The target is 7,8-dihydroneopterin aldolase from Bacteroidota.

Target sequence: MKTTVSIKGAEFHSYHGYYEEERKAGNQFIIDAEVELKTFDSGDDNIHDTVNYEQIYNVCKEEMNNTQKLLETVVFNIINRFKNDLNNVSGGKVKLEKIGPQLGGKVGKAIVEMEF

Starting minibinder sequence: GRLKLRIVLENEDNTFEFRLKLEDDDSADFKRAFDEGIAALEEMIERAAEQGNEDLADNLTHFAEMLRELQRMMERFNRQ

Structure prediction before any mutation:
């Protein structure tokens, strides 16, 4: 049995961007993140061994405040923190969506998603 | 370990999607996936330019440059 803990629709105004103009003005971003937990052997009070919403959110918030040129770097850093800093993690997925960039003269979106 | 990457660029008329799946230590999969993604982008860039959609052609050209940067980053990480 697989157990996941997730946040969806977390909104940030952040300054990631390849263009300097983007890093000055900022953009709206949305993060969906989930962490898959290793199988529990008892279903007891192992709260110290489990991930909760606040831990997931805090990792995302901290990395969204750490401005990067590539969105992929932001997502990669979040993934690595899920893998290395949180207990009892067997997998995870992070989707970072940048809202409203121009694509072909129209309002578009860019999505970067990594899963481990 | 295992890593999957998905990048999507879309508007109401167009969708570009790049996917990479790395099982463990397989740099050939990195090169192949990026070469395929870049080739697909180059075709889309040409079509956009032929249709007079220079904004799209410029956006996709820039994204191809970003894919090469991403490739270098991931190869360094995987090689260490």
């Amino acid at each position: 049995m697989k157990t996941t803990v997730s946040i969806k629709g977390a909104e940030f105004h952040s300054y990631h961007g390849y263009y300097e103009e983007e890093r000055k003005a900022g953009n709206q971003f949305i993060i969906d993140a989930e962490v898959e937990l290793k199988t529990f052997d008892s279903g007891d009070d192992n709260i110290h061994d489990t991930v909760n919403y606040e831990q997931i959110y805090n990792v995302c918030k901290e990395e969204m405040n750490n401005t990067q040129k590539l969105l992929e770097t932001v997502v990669f850093n979040i993934i690595n923190r899920f893998k290395n800093d949180l207990n009892n993690v067997s997998g995870g997925k992070v989707k970072l969506e940048k809202i409203g960039p121009q694509l072909g003269g129209k309002v578009g979106k860019a999505i970067v998603e990594m899963e481990f | 370990g295992r890593l999957k990457l998905r990048i999507v660029l879309e508007n109401e008329d167009n969708t570009f999607e790049f996917r990479l799946k790395l099982e463990d230590d397989d740099s050939a999969d990195f090169k192949r996936a990026f070469d395929e993604g870049i080739a697909a982008l180059e075709e889309m860039i040409e079509r956009a330019a032929e249709q007079g959609n220079e904004d799209l052609a410029d956006n996709l050209t820039h994204f191809a440059e970003m894919l090469r940067e991403l490739q270098r980053m991931m190869e360094r990480f995987n090689r260490q």

All structures and binding effects described here were computed, not measured.

The first variant changed binder Phe77 to Tyr, in the second helix, and predicted affinity fell. Phe77 had rested against target Phe76. Tyrosine kept that contact and also reached target Asn80, forming a hydrogen bond with it. Farther away, the binder gained contacts with target Val107 and Gly108, but its Asn11 lost a hydrogen bond to the backbone of target Leu103 and its Asp13 lost a salt bridge to target Lys106. Those distant losses may have outweighed the gains.

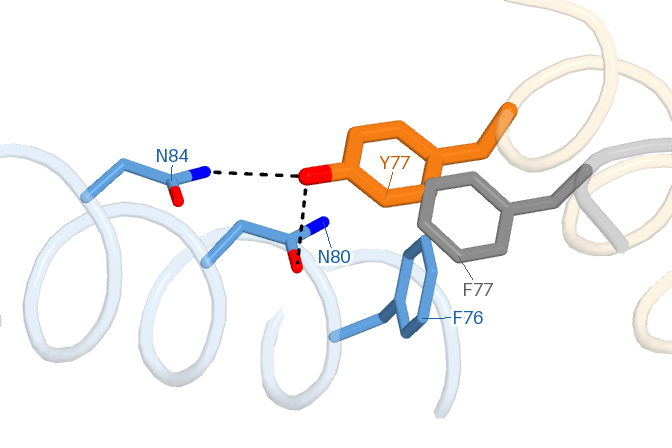
Binder Phe77 to Tyr, with the old side chain in gray, the new one in orange, and target Phe76, Asn80 and Asn84 in blue. In every panel, a dashed line is a polar contact in that particular model; the text counts only contacts that most of the models share.

Swapping binder Asn11 to Gly, in the loop after the first strand, weakened the modelled interaction. Asn11 had touched target Leu103 and Lys106 and hydrogen-bonded to the Leu103 backbone. The variant could not be placed reliably on the target. Glycine removes the side chain and makes the backbone more flexible, and either effect could have loosened this loop's hold.

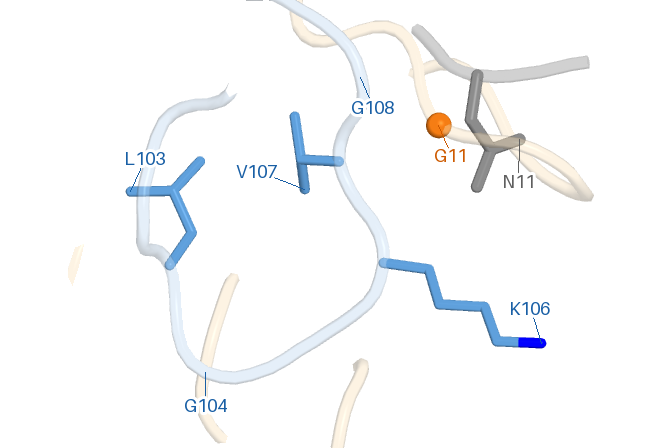
Binder Asn11 to Gly, beside target Leu103, Gly104, Lys106 and Val107.

The next variant combined binder Asn11 to Gly with Glu46 to Arg, in the first helix, and was strongly disfavored by the calculation. Again no dependable arrangement emerged. The drop was larger than with the glycine alone, which suggests that the charge reversal added a cost. Glu46 had made no steady contact with the target, so the contacts do not explain that cost.

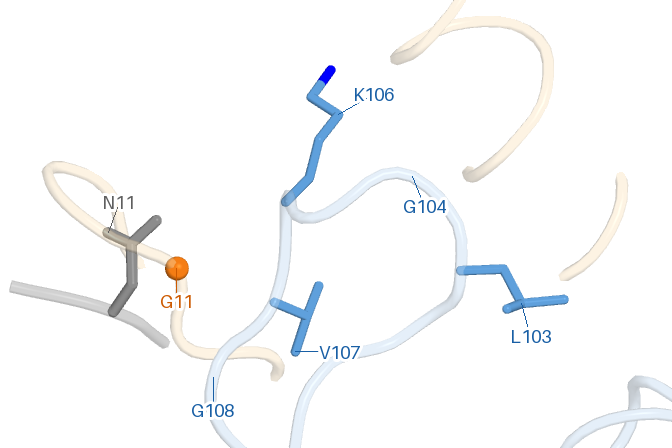
The binder's Asn11 to Gly swap, with target Leu103, Lys106, Val107 and Gly108.

Changing binder Leu70 to Phe, in the second helix, left predicted affinity about the same. Leucine had lain against target Glu72, and the larger ring reached target Met114 as well. Binder Leu3 and Arg6 also gained packing, but hydrogen bonds to the backbone of target Leu103 and Gly104 disappeared, as did a salt bridge to target Lys106. Gains and losses plausibly cancelled, and the starting design remained the running best.

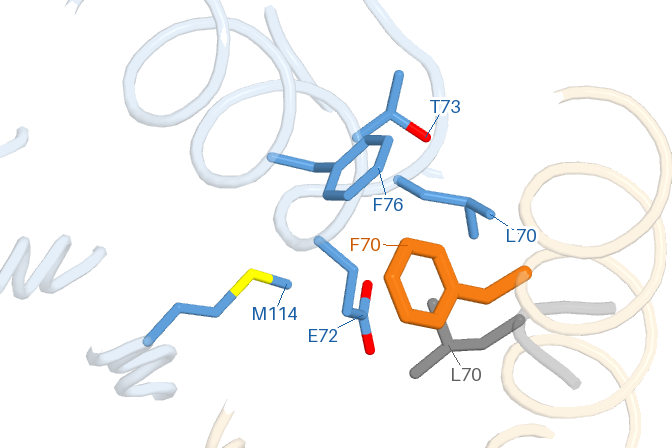
Binder Leu70 to Phe, among target Leu70, Glu72, Thr73, Phe76 and Met114.

A variant carrying binder Met66 to Ser and Phe77 to Tyr, both in the second helix, was expected to be a much weaker binder. Met66 had nestled against target Tyr18 and Leu70, and Phe77 against target Phe76, but the new complex was too uncertain to read. Since the tyrosine alone had cost less, the short, polar serine probably added to the damage by giving up methionine's hydrophobic contacts.

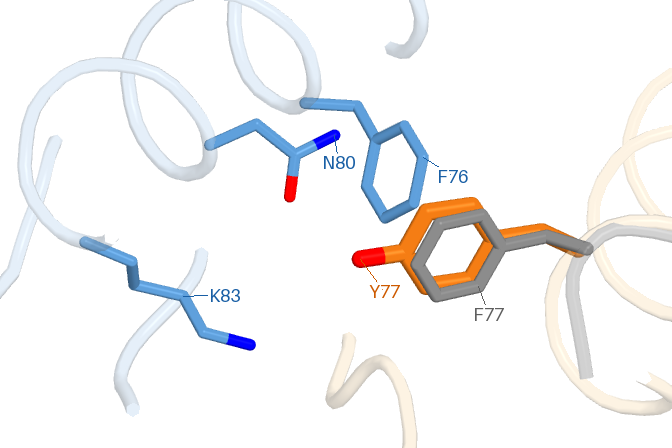
Binder Phe77 to Tyr, with the variant laid onto the earlier design's pose, near target Phe76, Asn80 and Lys83.

With binder Leu5 to Phe, in the first strand, predicted affinity fell sharply. Leu5 had touched target Met114, and its neighbors in the binder, Lys4 and Arg6, made backbone hydrogen bonds with target Glu115 and Glu113. The calculation found no convincing placement for the variant. Paired strands hold their side chains at closely fixed distances, so the ring may have been too bulky to fit without disturbing the pairing.

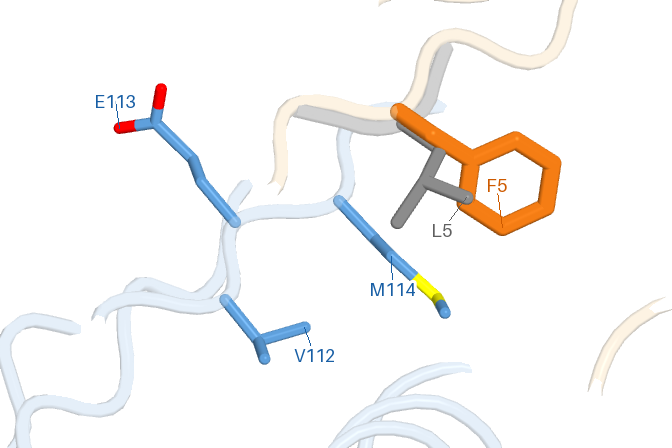
Binder Leu5 to Phe, opposite target Val112, Glu113 and Met114.

The modelled interaction became much weaker on swapping binder Met66 to Tyr. Methionine had fitted against target Tyr18 and Leu70, whereas the variant had no well-defined position on the target. Taken with the serine variant, this suggests that the site suits a flexible hydrophobic chain better than either a small polar group or a rigid ring.

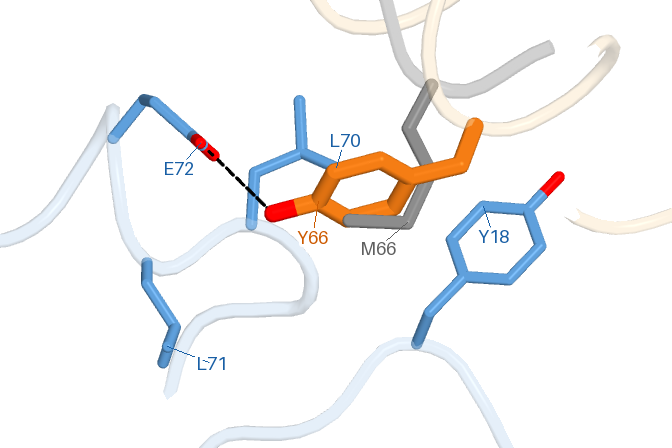
Binder Met66 to Tyr, near target Tyr18, Leu70, Leu71 and Glu72.

Binder Leu70 to Ile was heavily disfavored by the calculation. The leucine had contacted target Glu72, but no trustworthy contacts could be assigned to its isomer. Isoleucine branches next to the backbone, which suits a helix less well and redistributes its bulk. As phenylalanine had been tolerated here, shape seems a likelier cause than size.

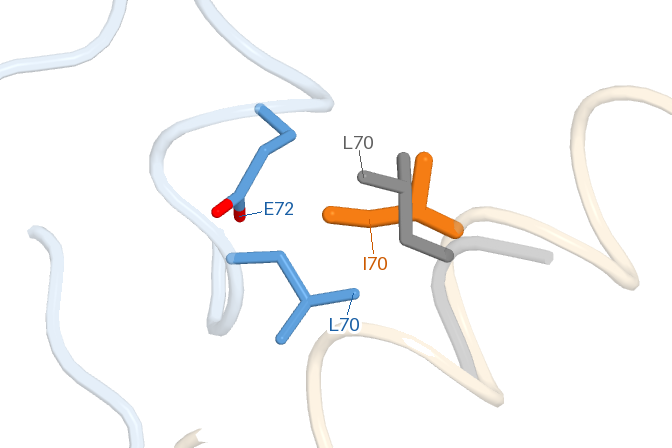
Binder Leu70 to Ile, facing target Leu70 and Glu72.

When binder Arg2 to Ser, near the start of the chain, was paired with Leu70 to Phe, predicted affinity rose. Phe70 lay against target Glu72, Phe76 and Met114, and binder Leu3 also reached target Phe76, although some contacts with target Gly104 and Lys106 were lost. A fuller hydrophobic cluster may have helped. Yet Phe70 alone had been neutral, so Ser2 apparently mattered in its company, despite only grazing target Glu115 and Phe116 as arginine had. Both swaps were carried forward in the new running best.

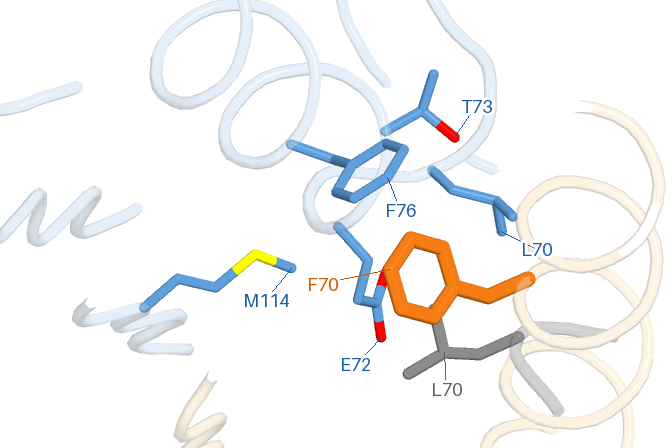
The binder's Leu70 to Phe swap, with target Glu72, Thr73, Phe76 and Met114.

On that background, binder Leu5 to Tyr and Glu10 to Tyr, both in the first strand, made the modelled interaction far weaker. Leu5 had touched target Met114, while Glu10 had held target Lys109 through packing, a backbone hydrogen bond and a salt bridge. The variant's docking was unresolved. Tyrosine cannot supply the negative charge, and a ring at position 5 had fared poorly before, but the two effects could not be separated.

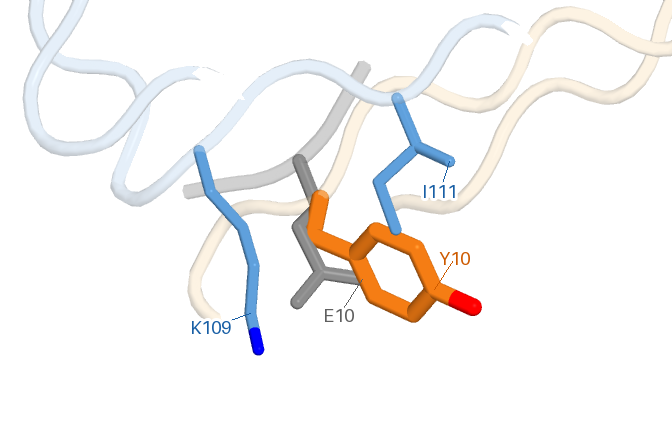
Binder Glu10 to Tyr, beside target Lys109 and Ile111.

Binder Phe77 to Tyr was then applied to the running best, and predicted affinity was essentially unchanged. Either ring leaned on target Phe76, and this time no hydrogen bond to target Asn80 appeared. The hydroxyl thus brought no net benefit on either background, and phenylalanine was retained.

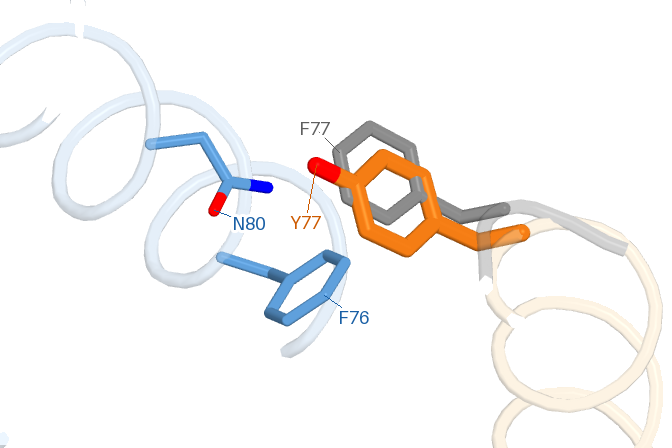
Binder Phe77 to Tyr, next to target Phe76 and Asn80.

Swapping binder Leu3 to Glu, in the first strand, gave a variant expected to bind far more weakly. Leu3 had sat against target Phe76 and Met114, the same pair reached by binder Phe70. No reliable complex was obtained with glutamate. Burying a carboxylate among nonpolar groups strips it of water without offering a partner, a likely reason for the loss.

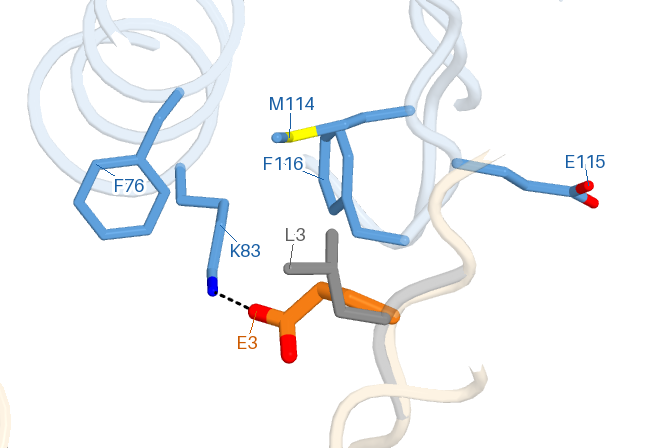
Binder Leu3 to Glu, near target Phe76, Lys83, Met114 and Phe116.

Predicted affinity dropped steeply for a variant with binder Leu9 to Ile, in the first strand, and Phe70 to Gly. Position 9 exchanged its contact with target Ala110 for one with target Leu103. Gly70 merely brushed target Leu70, giving up the ring's contacts with target Glu72, Phe76 and Met114, and binder Leu3 also lost target Phe76. Despite some new packing elsewhere, emptying this cluster and putting glycine in a helix probably hurt, though neither swap was tested alone.

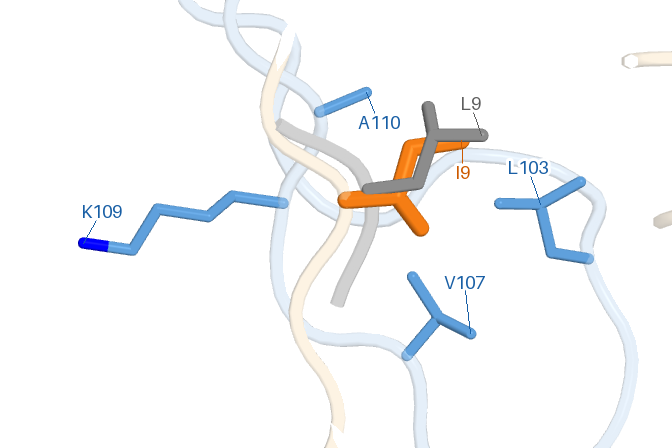
Binder Leu9 to Ile, with target Leu103, Val107, Lys109 and Ala110.

Binder Leu5 to Phe together with Arg6 to Asn was strongly disfavored by the calculation. Leu5 had contacted target Met114, and Arg6 had lain along target Glu113, forming a salt bridge in addition to their backbone pairing. Where the variant would sit was unclear. Short, neutral asparagine cannot replace that charge pair, but Phe5 alone had been very costly in the starting design, so the asparagine's share is unknown.

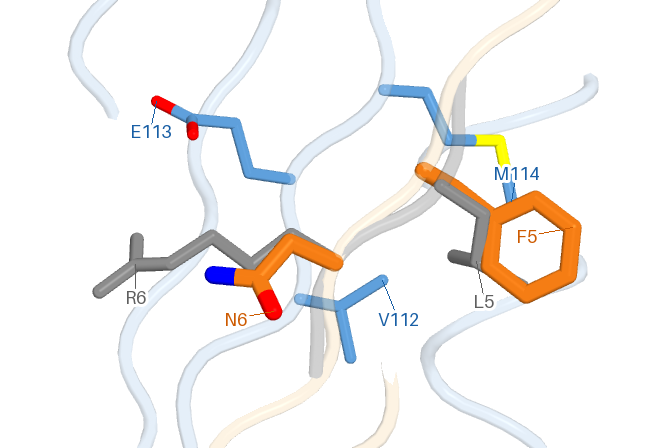
Binder Leu5 to Phe and Arg6 to Asn, across from target Val112, Glu113 and Met114.

With binder Leu9 to Ala and, in the second helix, His62 to Tyr, the modelled interaction got weaker. Leucine had been in close contact with target Ala110, whereas alanine only skimmed target Lys109 and Ala110. Tyr62 kept histidine's contact with target Tyr19 and added target Tyr18. The extra aromatic contact may have failed to repay the lost strand packing, although the tyrosine could have carried a cost of its own.

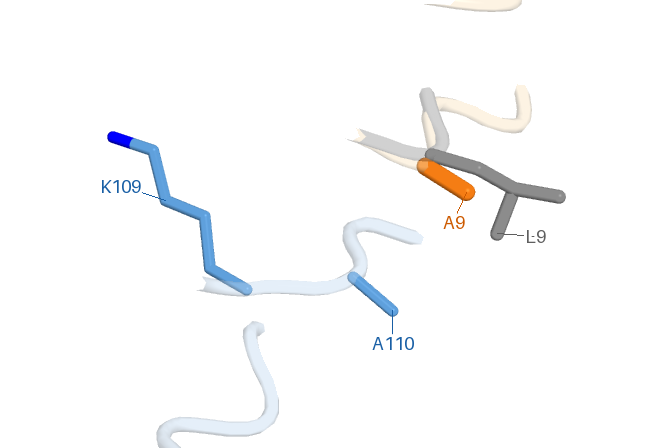
Binder Leu9 to Ala, beside target Lys109 and Ala110.

Binder Phe30 to Val, in the first helix, was favored by the calculation and became the running best. Neither residue made steady contact with the target. Elsewhere, binder Glu12 settled against target Gly105 and hydrogen-bonded to the backbone of target Lys106 and Val107, while binder Glu10 lost its salt bridge to target Lys109. The smaller side chain may have altered the binder's internal packing and shifted its loop, but the contacts do not show how.

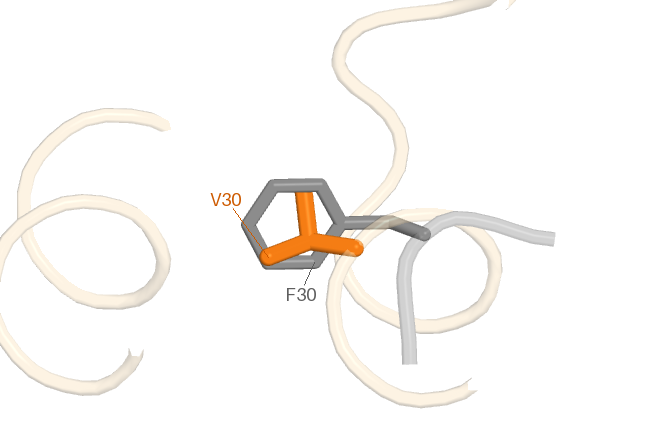
Binder Phe30 to Val, with no target residue close enough to be drawn.

The best design overall carried Arg2 to Ser, Phe30 to Val and Leu70 to Phe. Its interface was confidently modelled, and it was expected to be a much stronger binder than the starting design.

Final sequence: GSLKLRIVLENEDNTFEFRLKLEDDDSADVKRAFDEGIAALEEMIERAAEQGNEDLADNLTHFAEMLREFQRMMERFNRQ

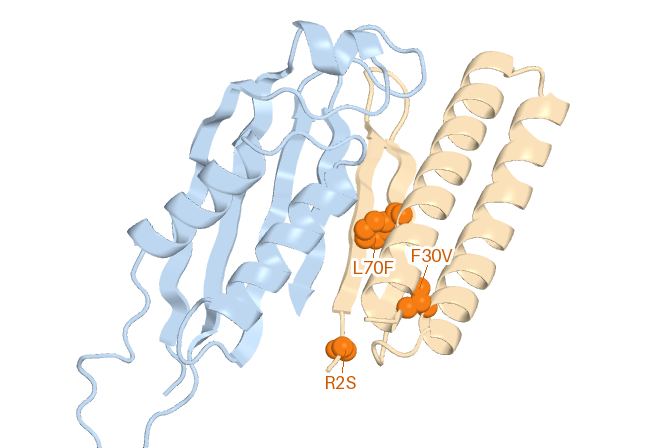
The whole final complex, with the target in pale blue, the binder in pale orange and the side chains that differ from the start as orange spheres.

Against this target, the predictions favor a binder that pairs a strand with the target's own and lays a helix over the neighboring hydrophobic surface. Binder Lys4, Arg6, Val8 and Glu10 supplied the backbone pairing with target Glu115, Glu113, Ile111 and Lys109, with Arg6 adding a complementary charge. The alternating binder residues, Leu3, Leu5, Ile7 and Leu9, supplied aliphatic packing. In the following loop, the predictions favor polar residues like binder Asn11 and Glu12, which hydrogen-bonded to the target backbone between Gln102 and Val107.

On the helix, they favor a flexible hydrophobic residue at binder position 66, against target Tyr18 and Leu70. At binder position 70 they favor phenylalanine, when accompanied by Ser2, spanning target Glu72, Phe76 and Met114. Binder Met73, Met74 and Phe77 completed the cover of target Phe76, while binder His62 and Glu69 made polar links to target Tyr19 and Lys69. Away from the interface, valine was preferred to phenylalanine at binder position 30.

The predictions argue against a negative charge at binder position 3, aromatic rings at 5, glycine at 11, tyrosine at 66 and isoleucine at 70, and they give no reason to put tyrosine at 77. Shrinking binder positions 6, 9, 66 or 70 also looked unfavorable, though that evidence came only from combined swaps.